Review of minibinder variants against a Streptomyces cobalamin B12-binding domain protein

A tryptophan near the start of a target helix was the most distinctive residue of this site. Beyond it the helix presented a run of hydrophobic side chains and then a pair of acidic ones. The target was a cobalamin B12-binding domain-containing protein from Streptomyces, and the binder was a 63-residue minibinder with two helices.

Target sequence: MMQTAEWASPERSGPLDVVVTGLPSDAHTWNLVFIQLLIEDLGHHVINLGPCVPQDEIVESCGKYQPDLLVVSTVNGHGFQDADQLIRAIRSRWELAGLPAVIGGKLGVLGAEQRAGHDRRLREAGFDAVFQDDPEDGQDAGLGAFEAFIARLDAERAPAAGRVPVGRVPGDPADLAPVASAASLEGVAG

Starting binder sequence: PTEPEKQAVIDWHRQDHADFMRSYNDKIANGLLSEETARRIRRYQPRLRVRLPQVVAAIRALP

Both the structures and the effects of each substitution were inferred by computation, not measured.

In the starting model, binder residues Asp16, His17 and Phe20 from the first helix and Arg51, Leu52 and Val55 from the second surrounded the target's Trp30. The binder's Tyr44 lay against target Phe34, Leu37 and Leu38, with nearby arginines reaching the acidic residues. Each mutant was made from the incumbent, the best design so far, and compared with it.

Arg51Tyr, in the binder's second helix, gave a predicted interface that was worse than the incumbent's. The arginine had rested against target Trp30 and Leu176, and the tyrosine kept both while adding Val33 and Leu37. Elsewhere, binder Trp12 lost its hydrogen bond to the backbone of target Ala27. The rigid ring may have gained its hydrophobic contacts at some cost to the seating of the first helix.

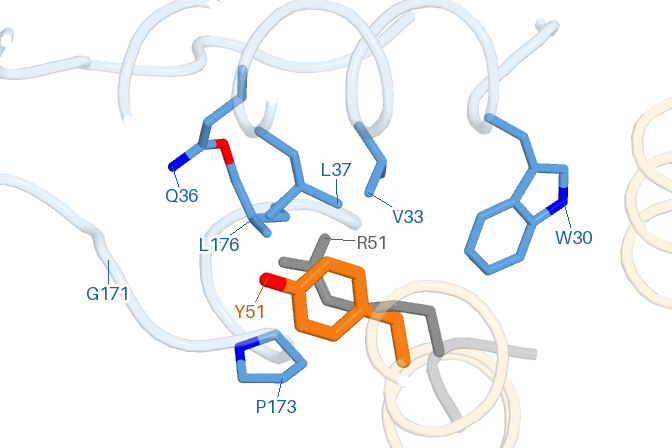
Arg51Tyr, with the old side chain in gray, the new one in orange and target residues, including Trp30, Val33, Leu37 and Leu176, in blue. These views use one predicted model apiece and draw its polar contacts as dashes; some don't hold up in repeat predictions, and the text doesn't count them.

According to the model, Asp16Pro in the first helix greatly decreased binding. The aspartate had touched target His28 and Trp30 and made a hydrogen bond to the backbone of Thr29. The mutant could not be placed reliably on the target, so its contacts were unknown. Proline cannot supply that side-chain bond and tends to disrupt a helix, and either could have contributed.

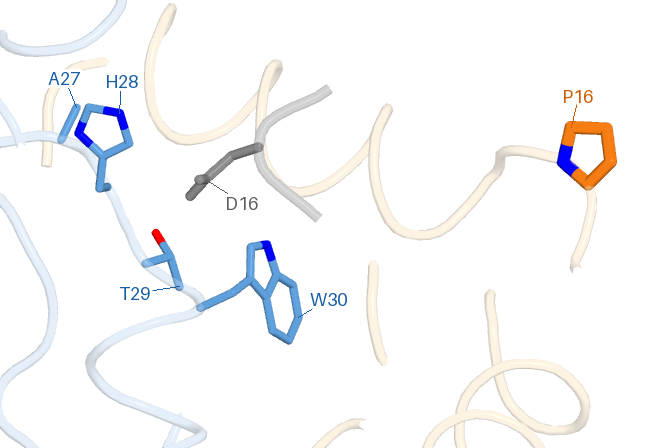
Asp16Pro laid onto the incumbent's pose, beside target Ala27, His28, Thr29 and Trp30.

Once Asp16His was in the sequence, the expected affinity was much lower. Again no dependable binding arrangement emerged. Histidine is easier on a helix than proline and can form hydrogen bonds, which suggested that the position needed something more specific: probably a small, negatively charged group able to approach the backbone at the start of the target helix.

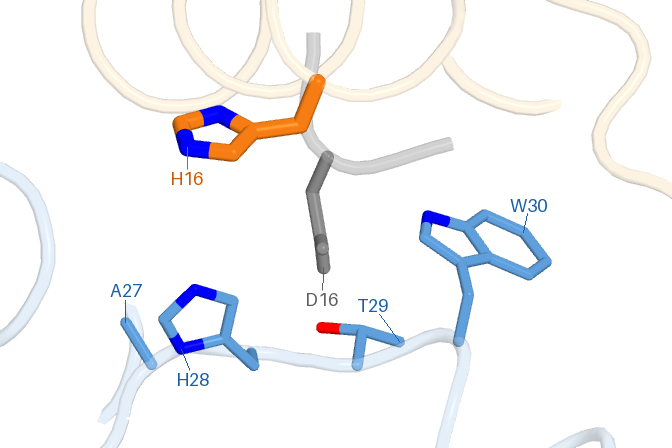
Asp16His superimposed on the incumbent's pose, with target Ala27, His28, Thr29 and Trp30.

Compared with the incumbent, the binder carrying Leu52Trp showed a large loss of predicted affinity. Leu52, in the second helix, had target Trp30 as its only partner, and the mutant's position on the target was uncertain. A second bulky indole may not have fitted where the leucine had met the target's ring.

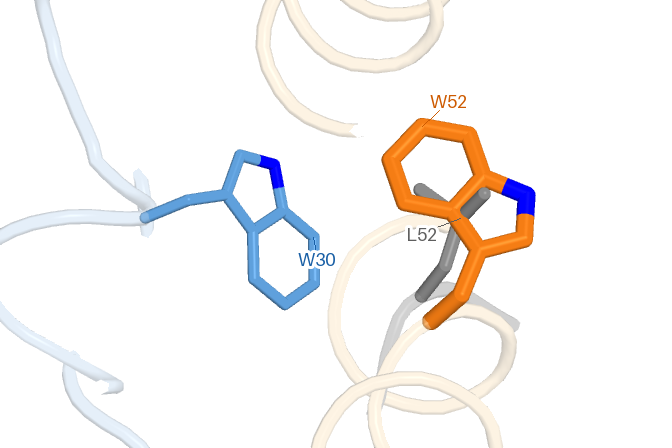
Leu52Trp and target Trp30.

When Leu62Trp was made, the binder was predicted to bind far worse. Leu62 sat in the loop at the binder's C-terminal end, against target Ala180 and Leu185. The model offered no trustworthy placement for this mutant, so crowding by the larger side chain was only a possible explanation.

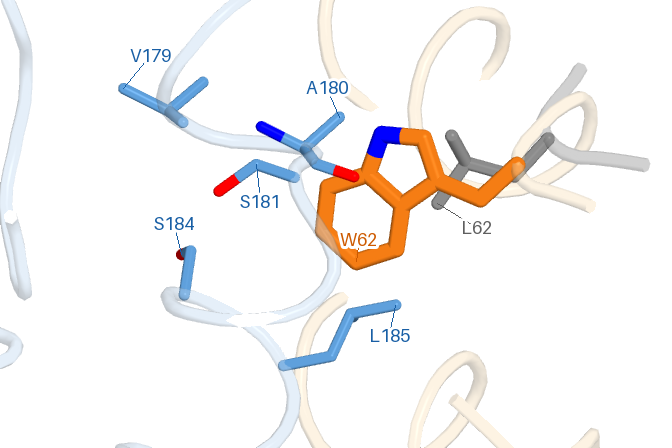
Leu62Trp laid onto the incumbent's pose, near target Val179, Ala180 and Leu185.

With Leu33Asn + Tyr44Trp, the modelled complex seemed more loosely bound. Binder position 33, in the loop between the helices, only grazed the target loop around Asp140 before and after. In the second helix, Trp44 reproduced the tyrosine's contacts with target Phe34, Leu37, Leu38 and Asp41, including the hydrogen bond to Asp41. The bond from binder Trp12 to target Ala27 disappeared, but the local contacts did not explain the decline, and neither substitution could be blamed alone.

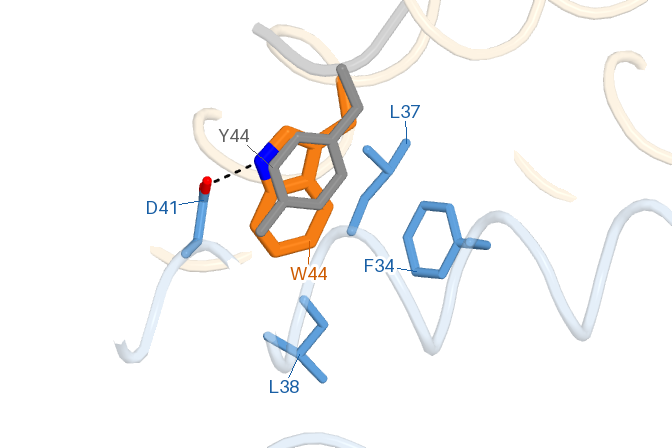
Tyr44Trp among target Phe34, Leu37, Leu38 and Asp41.

The predicted interface for Arg51Trp + Val55Leu was about as good as the incumbent's. Both second-helix positions kept their partners, with Trp51 adding target Val33 and Leu55 adding target Ala180. Binder Leu48 also came against target Trp30, while Trp12 again lost its bond to target Ala27. The added hydrophobic contact may have offset that loss, and the pair was not carried forward.

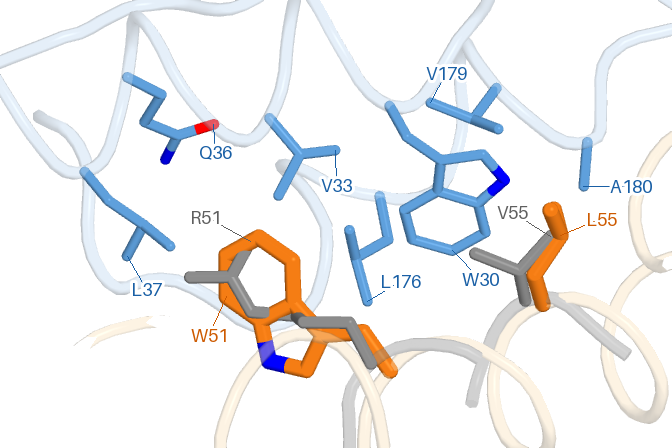
Arg51Trp + Val55Leu, with target residues including Trp30, Val33, Leu176, Val179 and Ala180.

The model indicated that Arg40Glu sharply decreased binding. From the second helix, Arg40 had formed salt bridges with target Asp41 and Glu147. No reliable complex was obtained for the mutant, but the chemistry suggested a reason: reversing the charge would remove both attractions and set a carboxylate against an already acidic patch.

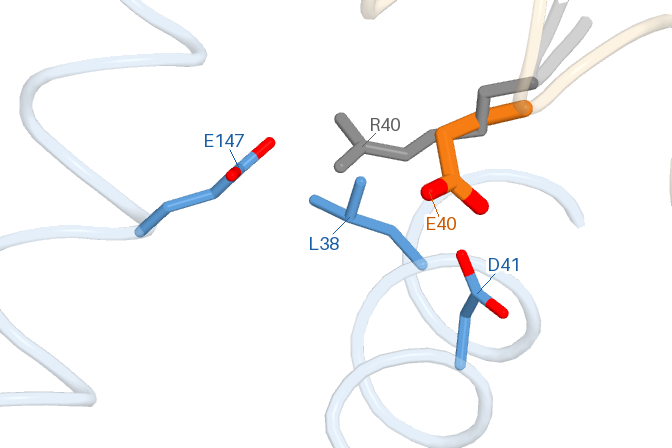
Arg40Glu superimposed on the incumbent's pose, with target Leu38, Asp41 and Glu147.

Once Leu52Arg was introduced, the computed affinity was far lower. The leucine's contact with target Trp30 had no identifiable replacement, because the binder could not be positioned with confidence. Arginine can stack on an indole, but here it may have brought a charge into a close hydrophobic fit. Together with the tryptophan result, this pointed to a need for leucine's size and nonpolar character.

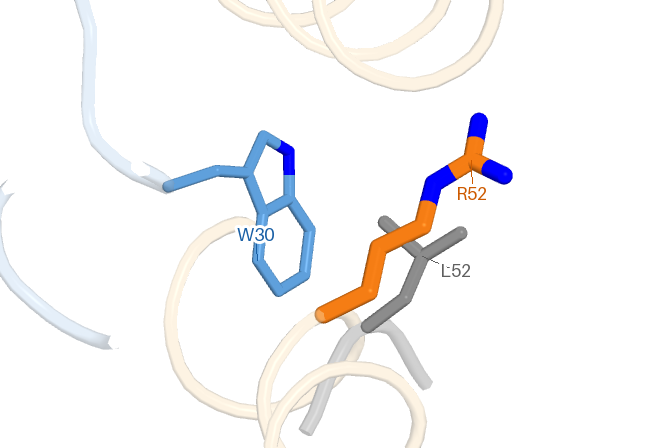
Leu52Arg and target Trp30.

Relative to the incumbent, the binder carrying Val9Ile showed a gain in predicted affinity. Val9, in the first helix, had touched target Leu185 and Val188, and of these the isoleucine kept only Val188. However, binder Ile59 now reached target Leu185, and binder Leu48 met target Trp30. The extra methyl group may have helped by adjusting how the two helices sat on the target. This mutant became the incumbent.

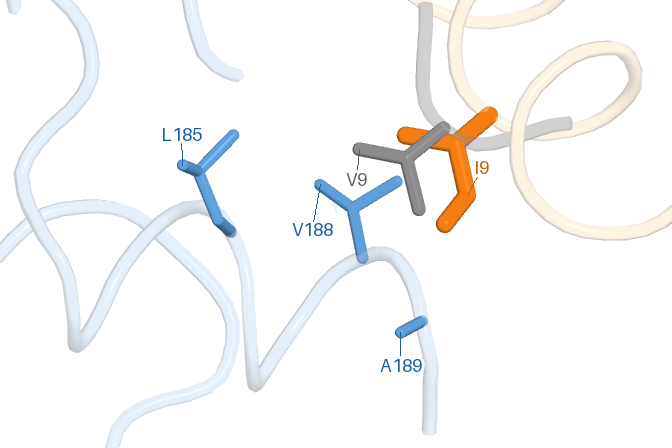
Val9Ile beside target Leu185, Val188 and Ala189.

When Leu33Lys + Leu52Met was made, the binder was expected to bind much worse. Leu33 had only brushed target Gln139 and Asp140, whereas Leu52 had lain against Trp30, and the mutant had no credible placement. Flexible methionine might have fitted the indole less well, or lysine might have disturbed the binder's loop. This mutant could not separate the two.

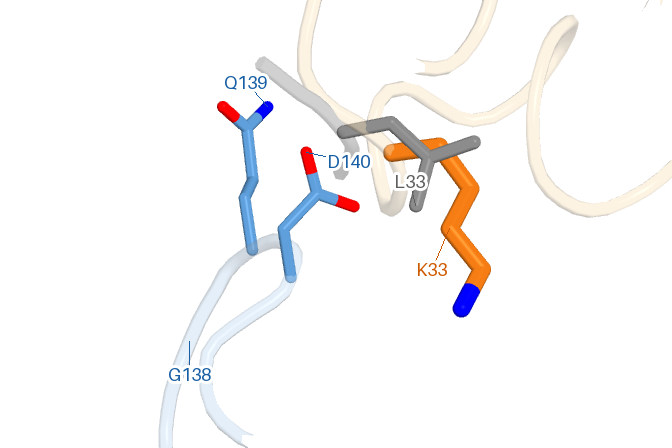
Leu33Lys with target Gly138, Gln139 and Asp140.

With His17Leu + Ser34Asp, the modelled complex seemed about as tightly bound as before. In the first helix, Leu17 kept the histidine's contact with target Trp30. In the loop, Asp34 gave up the serine's hydrogen bond to target Asp140 and found no lasting partner, as might be expected of two acids. Also lost were the contacts of binder Ile9 with target Val188 and binder His13 with target Thr29, and the Trp12 bond to target Ala27. The contacts did not explain why these losses were tolerated, and the incumbent stayed.

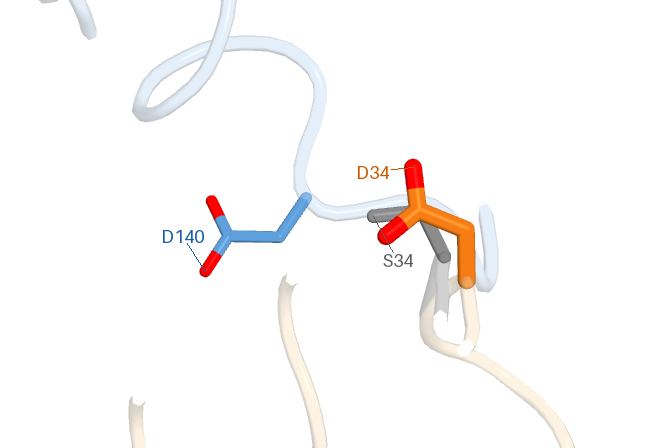
Ser34Asp and target Asp140.

The predicted interface for Phe20Glu + Leu33Pro was far worse than the incumbent's. Phe20, in the first helix, had covered target Trp30, Asn31 and Phe34, while Leu33 had hardly reached the target. The mutant's binding arrangement was unresolved. Burying a carboxylate between aromatic rings would be costly, and proline could have distorted the loop, but their shares in the loss were unknown.

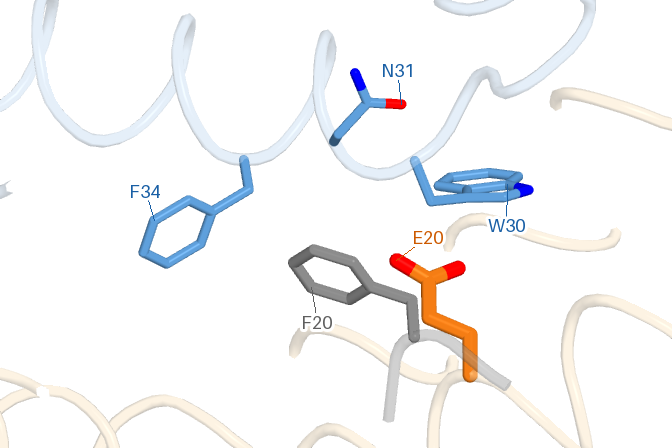
Phe20Glu laid onto the incumbent's pose, with target Trp30, Asn31 and Phe34.

According to the model, Asp16Phe severely decreased binding. In this incumbent, the aspartate was hydrogen-bonded to the backbone of both target Thr29 and Trp30. Phenylalanine could make neither bond, and no convincing complex resulted. Proline, histidine and phenylalanine had now fared alike, supporting the inference that the aspartate capped the target helix by pairing with its exposed backbone amides.

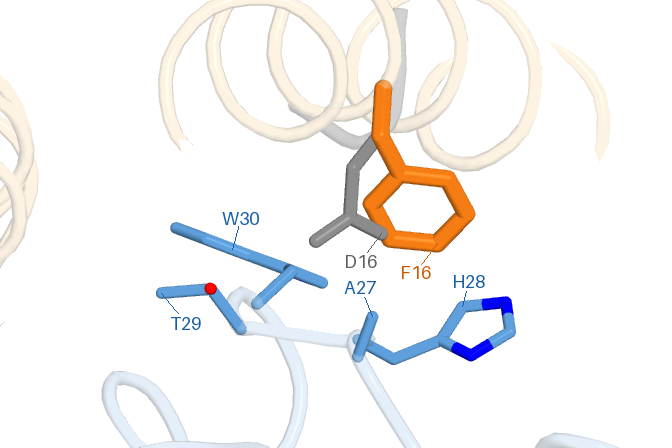
Asp16Phe with target Ala27, His28, Thr29 and Trp30.

Once Leu33Lys alone was in the sequence, the predicted affinity was much lower. Like the leucine, the lysine only skimmed target Gln139 and Asp140. New hydrogen bonds joined binder His13 to target Thr29 and the backbone of binder Gly31 to target Gln139, while binder Val55 and Leu62 lost target Val179 and Leu185, respectively. These changes did not readily explain so large a drop, and the leucine may have mattered for the shape of the binder's own loop. Lysine could thus have accounted for the earlier result with Leu52Met, leaving the methionine's effect undetermined.

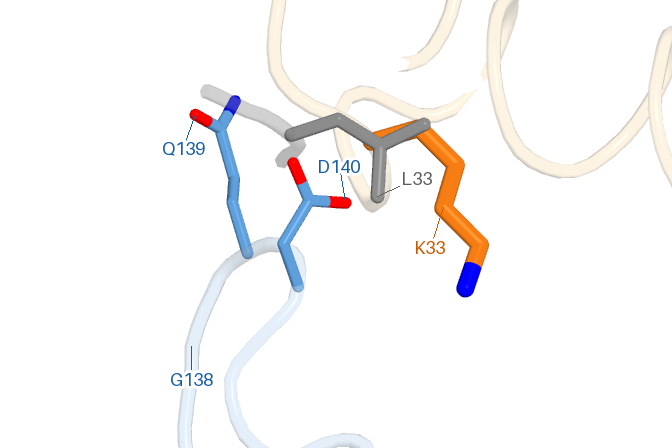
Leu33Lys alone, beside target Gly138, Gln139 and Asp140.

Against the incumbent, the binder carrying Arg51Leu showed a gain in computed affinity. By this stage the arginine touched only target Trp30, whereas the leucine reached Trp30, Leu37 and Leu176. Binder His13 gained a hydrogen bond to target Trp30, although binder Ile9, Val55 and Ile59 lost target Val188, Val179 and Leu185, respectively. Tyrosine had done worse here and tryptophan had brought no gain alongside Val55Leu, so the advantage probably lay in a compact aliphatic shape more than in hydrophobicity alone. The substitution joined Val9Ile in the incumbent.

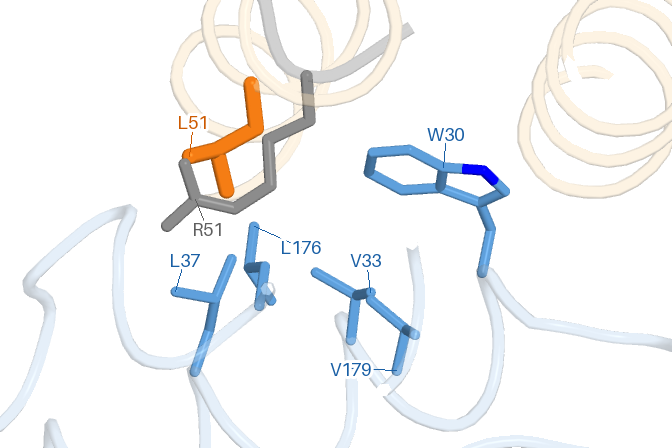
Arg51Leu among target Trp30, Val33, Leu37, Leu176 and Val179.

When Phe20Val + Tyr44Ile was made, the binder was predicted to bind better. Val20 kept target Trp30 and Asn31 but released Phe34. Ile44 kept target Phe34 and Leu38, added Leu37 and gave up the tyrosine's contact and hydrogen bond with Asp41. The binder shifted on the target, and its Tyr24 now lay against target Phe34 and formed a hydrogen bond to Asn31. Binder Thr37 met target Leu143, while binder Ser34 and Thr37 lost their bonds to target Asp140 and binder Ile9 left target Ala189. Replacing two rings with smaller branched side chains may have let the helices settle into a better fit. Neither substitution was tested alone, and both were carried forward.

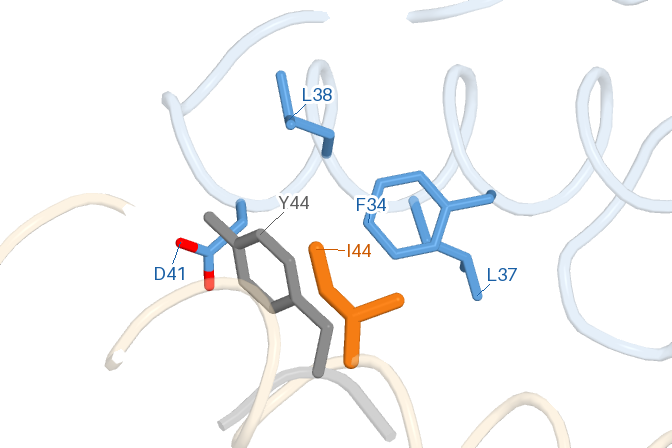
Tyr44Ile with target Phe34, Leu37, Leu38 and Asp41.

With Leu33Val, the modelled complex seemed about as tightly bound as the incumbent's. The leucine had made marginal contact with target Asp140, and the valine's contacts with Gln139, Asp140 and Leu143 were similarly faint. Tolerance of valine but not lysine fitted a role for a hydrophobic side chain in supporting the binder's loop. The substitution was not kept.

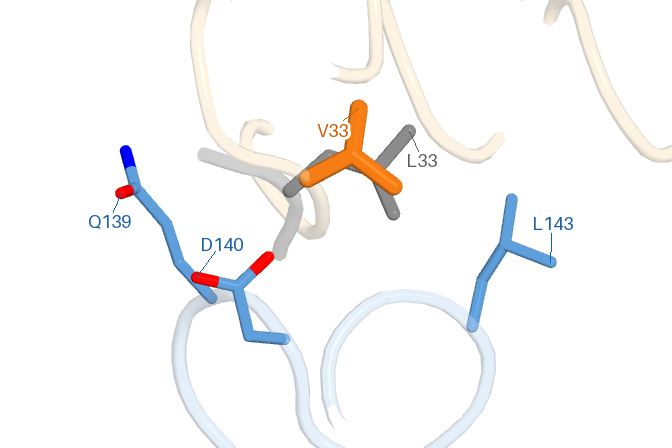
Leu33Val near target Gln139, Asp140 and Leu143.

The best design overall carried Val9Ile + Phe20Val + Tyr44Ile + Arg51Leu. It was predicted to bind far better than the starting design, and its interface was modelled with confidence.

Final binder sequence: PTEPEKQAIIDWHRQDHADVMRSYNDKIANGLLSEETARRIRRIQPRLRVLLPQVVAAIRALP

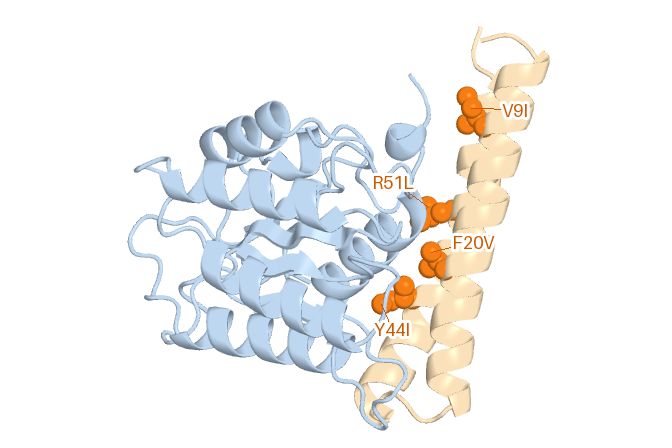
The whole final complex, with the target in pale blue, the binder in pale orange and the side chains that differ from the start as orange spheres.

The predictions favored a binder that enclosed target Trp30 from both helices, using His13, Asp16, His17 and Val20 from the first and Leu48, Leu51, Leu52 and Val55 from the second. Binder position 16 called for aspartate, bonded to the backbone of target Thr29 and Trp30, and leucine did best at positions 51 and 52. Along target Phe34, Leu37 and Leu38, the preferred arrangement placed binder Ile44, in combination with Val20, and left Tyr24 within reach of target Asn31. Isoleucine was favored over valine at binder position 9, although it ended with no steady target contact. The acidic patch of target Asp41 and Glu147 suited positive charge, supplied by binder Arg40 with Arg43 alongside.

The predictions argued against proline or aromatic rings at binder position 16, an acid at 40, tyrosine at 51, tryptophan or arginine at 52, and tryptophan at 62. They also favored leucine or valine over lysine at position 33, despite its slight contact with the target. Overall, they preferred modestly sized aliphatic side chains against the target's aromatic residues, an aspartate at the start of that target helix and arginines at its acidic end.